# Tuning a nanobody against a histidine kinase

The target was a multi-sensor hybrid histidine kinase from Spirosomataceae, possibly just one domain of it: MSSTNEPSSGNSVWVVDDNKEAAFTLSMLLKIKGYQVSTYYSGQDALEAAERQQPDAVVLDLGMPGIDGYDTCRLLRQRPRGADVLVIALSGYGKEEDIRQSFESGFNAHLVKPVDLVRLIELLENSAPAN

The starting binder was this nanobody, numbered sequentially along its chain: QVQLQESGGGLVQAGGSLRLSCAASGNIRSIVIMGWYRQAPGKEREFVAGIDSSRSRFYADSVKGRFTISRDNAKNTVYLQMNSLKPEDTAVYYCAVFLKPDDDSYVYIPYWGQGTQVTVSS

Every structure and binding change here was predicted by computation, and none was measured.

## Asp52Thr

The first mutation was Asp52Thr, in CDR2, and the binding prediction improved relative to the starting design. The binder's Asp52 had sat close to the target's Glu96, putting two negative charges side by side. Threonine instead packed against that glutamate and hydrogen-bonded to it, so relief of the repulsion was a likely reason for the gain. Farther away, the binder's Tyr106 gained a backbone hydrogen bond with the target's Val112. This variant became the baseline, the best design so far and the one to build on.

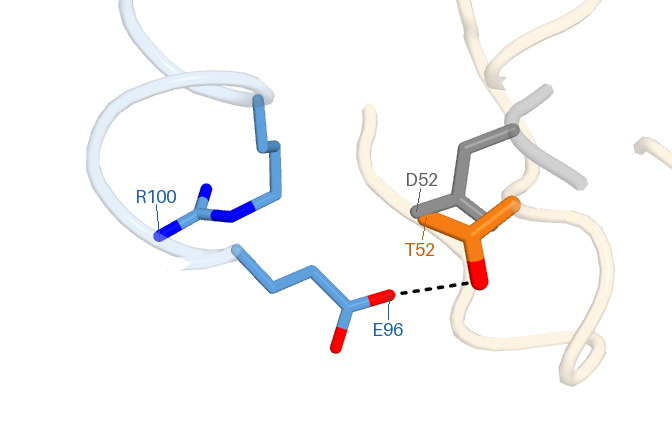
Asp52Thr beside the target's Glu96 and Arg100, with the old side chain gray, the new one orange and target residues blue. In every panel, a dashed line is a polar contact in that particular model; the description keeps to bonds found in a majority of the models.

## Ile33Val

With Ile33Val in place in CDR1, the target was predicted to be engaged worse than by the baseline. Isoleucine had rested against Ile99, Arg100 and Phe103 on a target helix. Valine is one methyl group shorter, which may have loosened the fit in this particular sequence, but the variant could not be placed reliably enough to tell. The baseline stood.

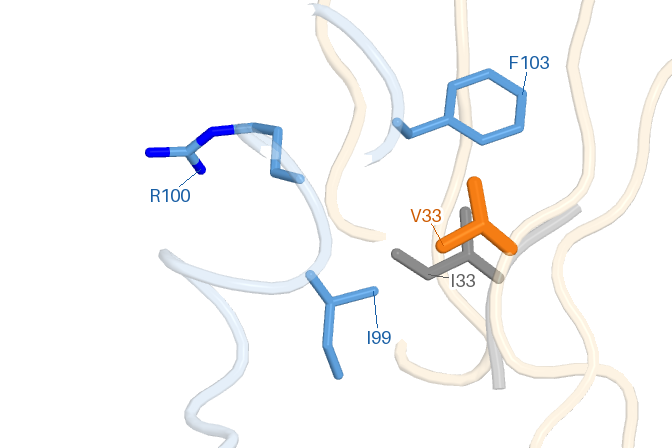
Ile33Val with the target's Ile99, Arg100 and Phe103.

## Gly50Gln

Once Gly50Gln was in the sequence, predicted affinity was far lower. This CDR2 glycine had only grazed the target's Phe103, and the glutamine variant gave no trustworthy complex. Perhaps there was no room for a long polar side chain so near the ring. Glycine stayed.

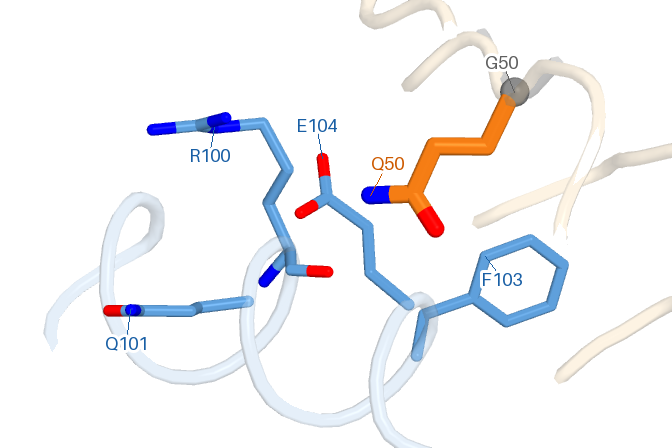
Gly50Gln laid onto the earlier design's pose, with the target's Arg100, Gln101, Phe103 and Glu104.

## Gly35Met, Ser54Asp and Tyr106Arg

For Gly35Met, Ser54Asp and Tyr106Arg together, the binding prediction weakened sharply relative to the baseline. Gly35 in CDR1 had brushed the target's Phe103, and Ser54 in CDR2 its Glu96, while Tyr106 in CDR3 had held the target's Val112 through packing and a backbone hydrogen bond. No dependable structure emerged. Crowding by methionine or repulsion of the new aspartate was plausible, but no single mutation could be blamed, and all were dropped.

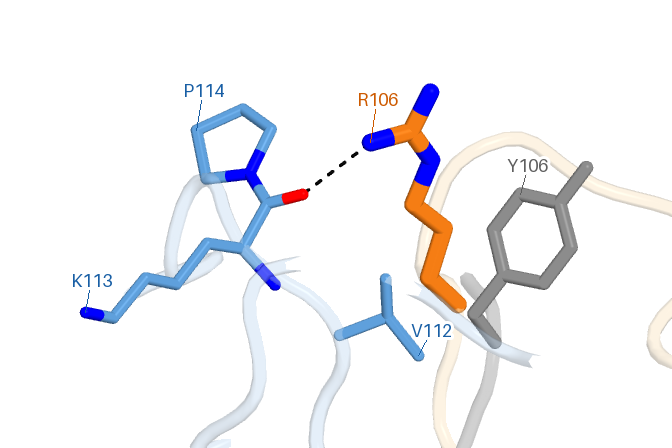
Tyr106Arg with the target's Val112, Lys113 and Pro114.

## Ile33Tyr, Thr52Lys and Ser105Val

With Ile33Tyr, Thr52Lys and Ser105Val in place, modelled engagement was far worse than for the baseline. The binder's Ile33 had leaned on the target helix and its Thr52 had bonded to the target's Glu96, whereas Ser105 in CDR3 had no steady partner. Lysine near a glutamate might look attractive, but both it and tyrosine added bulk. The binding arrangement was uncertain, leaving the cause open, and none was kept.

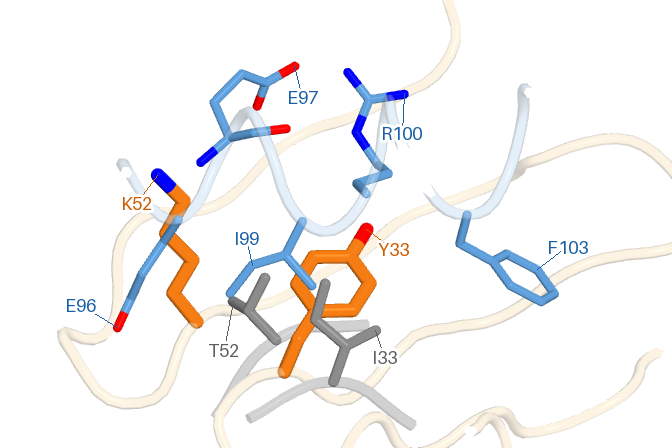
Thr52Lys and Ile33Tyr with the target's Glu96, Ile99, Arg100 and Phe103.

## Pro110Leu

Once Pro110Leu was in CDR3, computed affinity was far higher. Proline had simply rested against the target's Asn108. Leucine kept that contact, reached the target's Phe103 and formed a backbone hydrogen bond with Asn108. Proline lacks a backbone NH, so replacing it plausibly helped twice, by supplying a donor and by extending a hydrophobic side chain toward the ring.

In the framework, the binder's Tyr37 and Glu44 also gained hydrogen bonds to the target backbone, at Gly106 and Arg81 respectively. This variant, still carrying Asp52Thr, became the baseline.

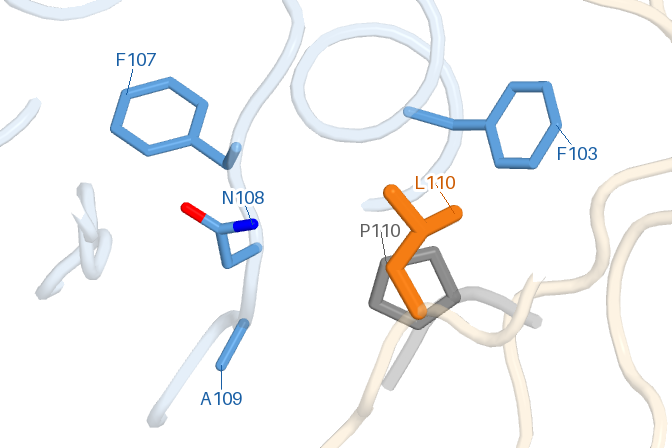
Pro110Leu with the target's Phe103, Phe107, Asn108 and Ala109.

## Gly35Met, Phe58Arg and Phe98Tyr

For Gly35Met, Phe58Arg and Phe98Tyr, the prediction was much weaker binding than the baseline's. All three positions had bordered the target's Phe103. Phe58 in CDR2 had also lain against the target's Arg100 and Glu104, and Phe98 in CDR3 against its Ile99, Ser102 and His110. Added bulk and polarity may have spoiled this hydrophobic cluster, though there was no reliable structure to confirm it. The set was discarded.

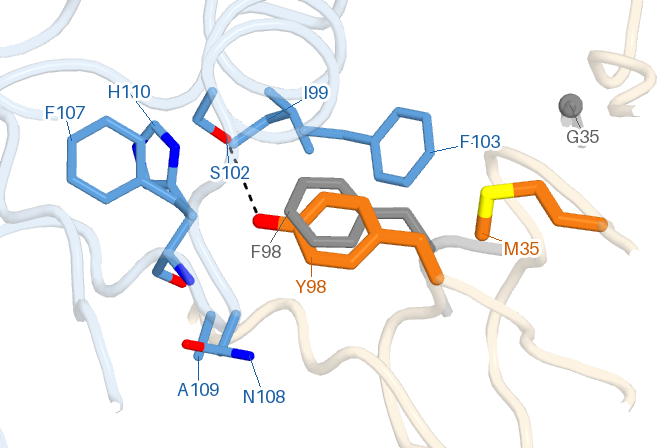
Phe98Tyr and Gly35Met with the target's Ile99, Ser102, Phe103 and His110.

## Pro101Asp

With Pro101Asp in place, the target was predicted to be engaged about as well as by the baseline. This CDR3 proline had scarcely reached the target's Arg119, and aspartate formed a salt bridge with it. Charged groups give up favorable contacts with water when they pair, which may have cancelled the benefit. The baseline did not change.

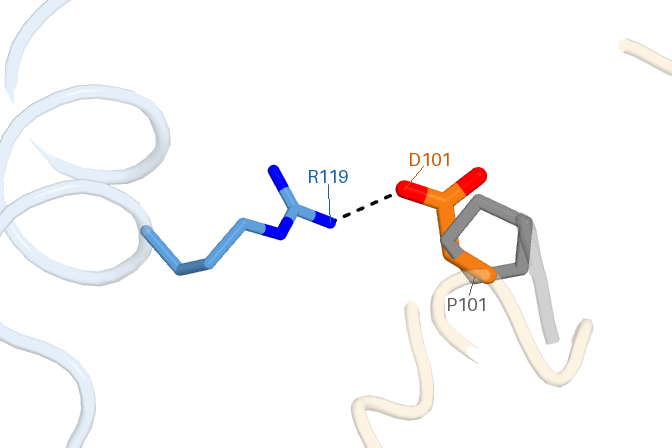
Pro101Asp with the target's Arg119.

## Ala96Trp

Once Ala96Trp was in the sequence, expected affinity was far lower. At this CDR3 position, both side chains touched the target's Phe103. With tryptophan, however, the binder's Ile33 lost the target's Ile99 and Phe103, and the binder's Tyr37 lost its hydrogen bond to the Phe103 backbone. New contacts from the binder's Val32 and Ser53 did not compensate. The large ring probably displaced its neighbors from the helix, and alanine was retained.

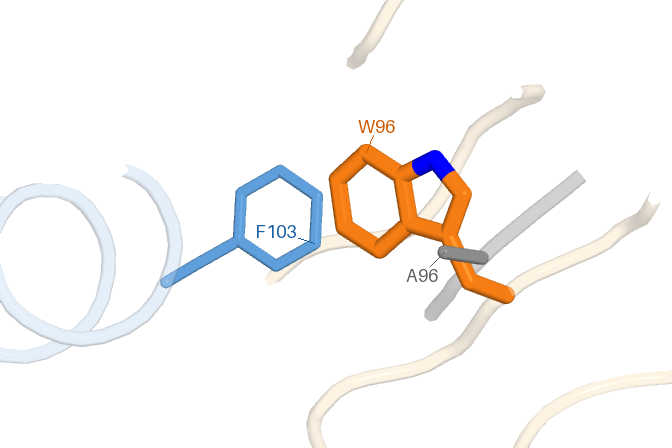
Ala96Trp with the target's Phe103.

## Tyr106Gly

For Tyr106Gly, the binding prediction was essentially unchanged from the baseline. Removing the ring cost this CDR3 position its packing against the target's Val112, yet the hydrogen bond between their backbones survived. That suggested the main chain mattered more here than the side chain. The baseline kept tyrosine.

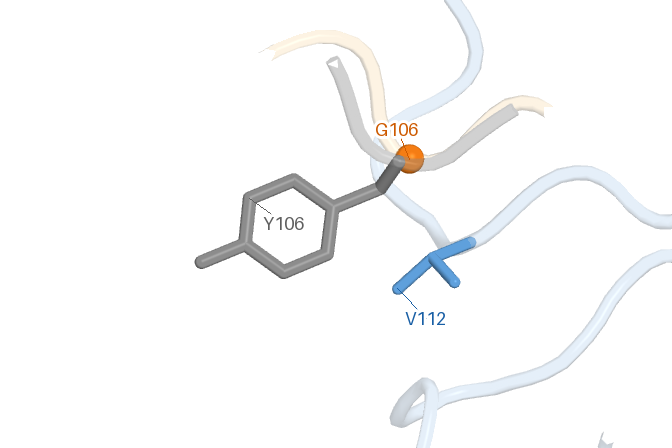
Tyr106Gly with the target's Val112.

## Thr52Val

With Thr52Val in place, modelled engagement roughly matched the baseline's. In this baseline, threonine only packed against the target's Glu96, and the similarly shaped valine did likewise, although the binder's Ser54 lost a hydrogen bond to that glutamate. The earlier gain at this position therefore seemed to owe more to removing a charge than to adding a hydroxyl. Threonine remained.

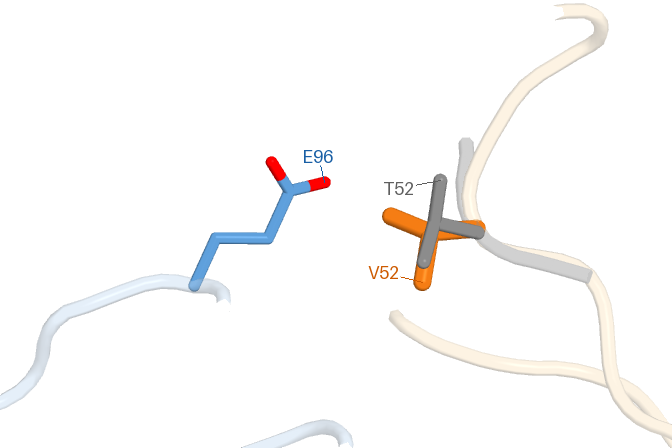
Thr52Val with the target's Glu96.

## Leu110Phe

Once Leu110Phe was in the sequence, predicted affinity was about the same. Phenylalanine preserved the packing against the target's Phe103 and Asn108, along with the backbone bond to Asn108, so either hydrophobic residue appeared to serve. Elsewhere, the binder's Tyr37 lost its packing with Phe103, and its Glu44 lost the bond to the target's Arg81. Leucine was kept.

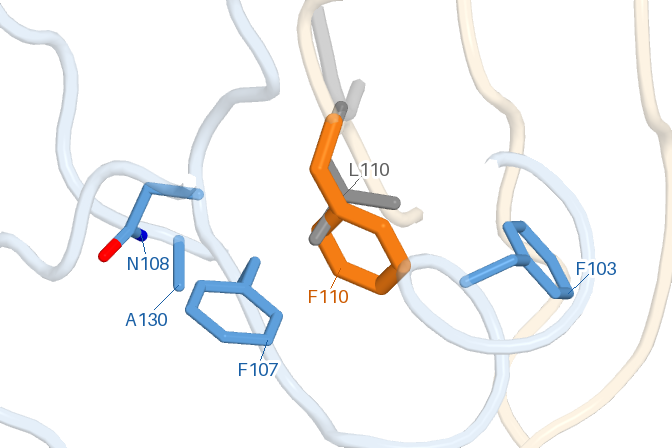
Leu110Phe with the target's Phe103, Phe107, Asn108 and Ala130.

## Ile109Tyr

For Ile109Tyr, in CDR3, the binding prediction weakened relative to the baseline. Both side chains lay against Leu123 on a target helix. The binder's Glu44 lost its bond to the target's Arg81 backbone, but the previous variant had lost that without penalty, so the contacts did not explain the decline. Isoleucine stayed.

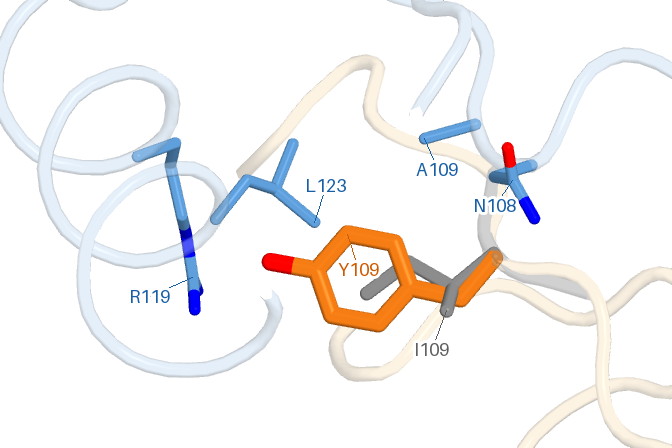
Ile109Tyr with the target's Asn108, Ala109, Arg119 and Leu123.

## Ile33Val, Phe98Met and Pro101Asp

With Ile33Val, Phe98Met and Pro101Asp in place, the target was predicted to be engaged better than by the baseline. Valine kept isoleucine's partners on the helix. Methionine held on to the target's Ile99 and Phe103 while trading Ser102 and His110 for Ala109, and aspartate again paired with the target's Arg119. In addition, the binder's Val32 settled against the target's Glu96 and Ile99, and the binder's Ser53 hydrogen-bonded to that glutamate.

Tried alone, Ile33Val had hurt an earlier baseline and Pro101Asp had made little difference. Flexible methionine may have let the loops seat differently, but it was never tested alone, so the credit belonged to the combination. All three mutations entered the baseline.

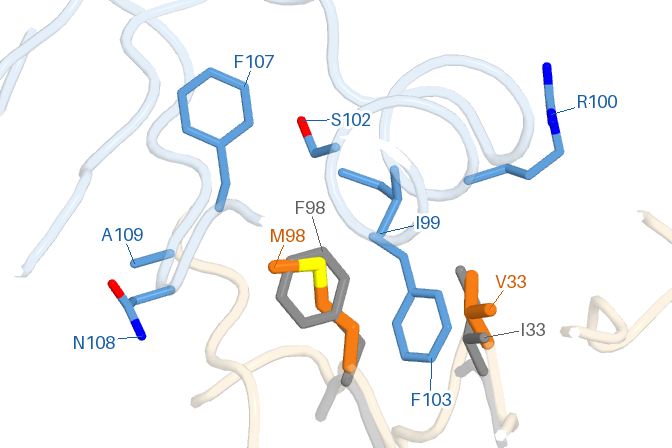
Phe98Met and Ile33Val with the target's Ile99, Arg100, Ser102, Phe103 and Ala109.

## Asp101Thr, Tyr108Pro and Leu110Glu

Once Asp101Thr, Tyr108Pro and Leu110Glu were in CDR3, computed affinity was far lower. The binder's Tyr108 had touched the target's Ile99 and His110 and bonded to the target backbone at Gly94 and His110. No credible complex was obtained, but each mutation had a possible cost. Threonine removed the charge facing the target's Arg119, proline removed a backbone NH, and glutamate put a charge where leucine had met the target's Phe103. The baseline stood.

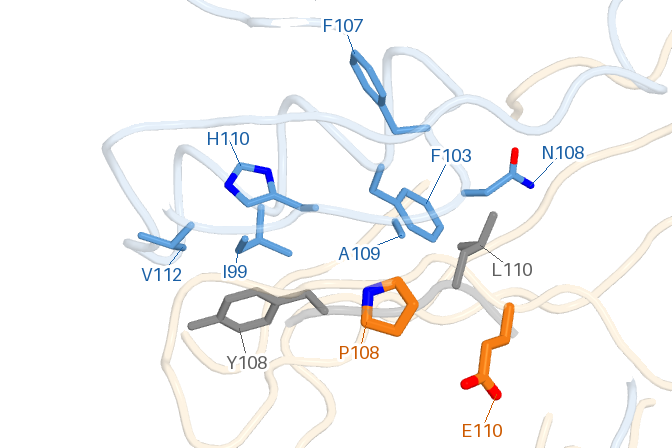
Tyr108Pro and Leu110Glu laid onto the earlier design's pose, with the target's Ile99, Phe103, Asn108 and His110.

## Val33Ile, Phe58Met and Leu110Asn

For Val33Ile, Phe58Met and Leu110Asn, the binding prediction fell far below the baseline's. Isoleucine missed the target's Ile99, and neither methionine nor asparagine packed against its Phe103. The binder's Val32 and Glu44 lost contacts too. Asparagine did keep the backbone bond with the target's Asn108 and added a bond to its Phe107 backbone, suggesting that hydrogen bonds could not replace the packing lost across the set. None was carried forward.

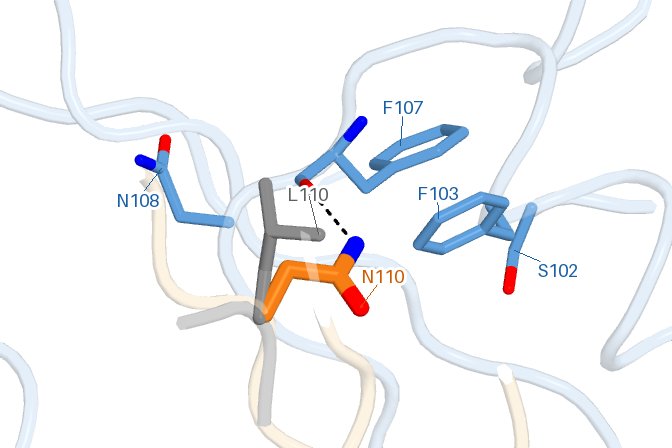
Leu110Asn with the target's Ser102, Phe103, Phe107 and Asn108.

## Val97Asp, Val107Trp and Tyr108Val

With Val97Asp, Val107Trp and Tyr108Val in place, modelled engagement was far worse than for the baseline. Binder position 97 only skimmed the target's Phe103 either way. Tryptophan left valine's partners, the target's Leu111 and Arg119, and took over the backbone bond to the target's His110 from binder position 108, where the new valine made only glancing contacts. CDR3 seemed to have slipped along the target strand, while the binder's Val32, Val33 and Ser53 lost contacts with the helix. The mutations were dropped.

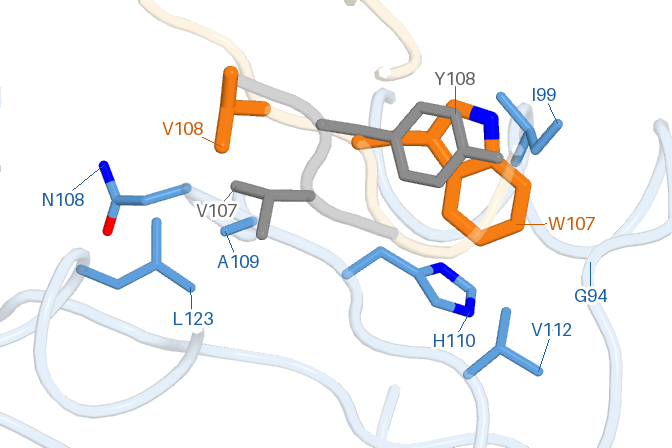
Val107Trp and Tyr108Val, with the old binder laid onto the new pose, beside the target's Gly94, Ile99, His110 and Val112.

## Ile33Val, Asp52Thr, Phe98Met, Pro101Asp and Pro110Leu

The best design overall carried these five mutations. It had a confidently modelled interface and was predicted to bind far better than the starting nanobody.

Its sequence was: QVQLQESGGGLVQAGGSLRLSCAASGNIRSIVVMGWYRQAPGKEREFVAGITSSRSRFYADSVKGRFTISRDNAKNTVYLQMNSLKPEDTAVYYCAVMLKDDDDSYVYILYWGQGTQVTVSS

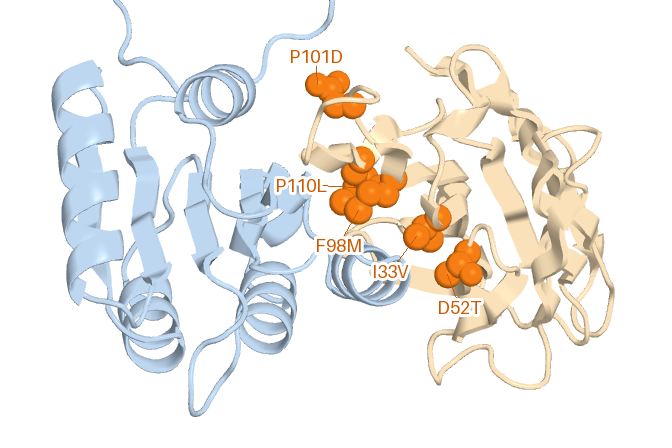
The whole final complex, with the target pale blue, the binder pale orange and side chains that differ from the start as orange spheres.

The predictions favored a close hydrophobic fit around the target's Phe103 and neighboring Ile99. The binder supplied it through Val33, Tyr37, Phe47, Phe58, Ala96, Met98 and Leu110, with Val33 and Met98 supported only in combination with Asp101. Binder positions 50 and 96 did best small, while position 110 accepted leucine or phenylalanine.

They also favored backbone pairing from binder positions 106, 108 and 110 to the target's Val112, His110 and Asn108, with the binder's Val107 and Ile109 packed alongside. The side chain at binder position 106 was dispensable. Facing the target's Glu96, position 52 suited a compact, uncharged residue, whereas a salt bridge to the target's Arg119 brought no clear gain alone.

The features to avoid, by these predictions, were a negative charge at binder position 52, proline at 110, tyrosine at 109, and changes that crowded the target's Phe103 or stripped away the packing around it.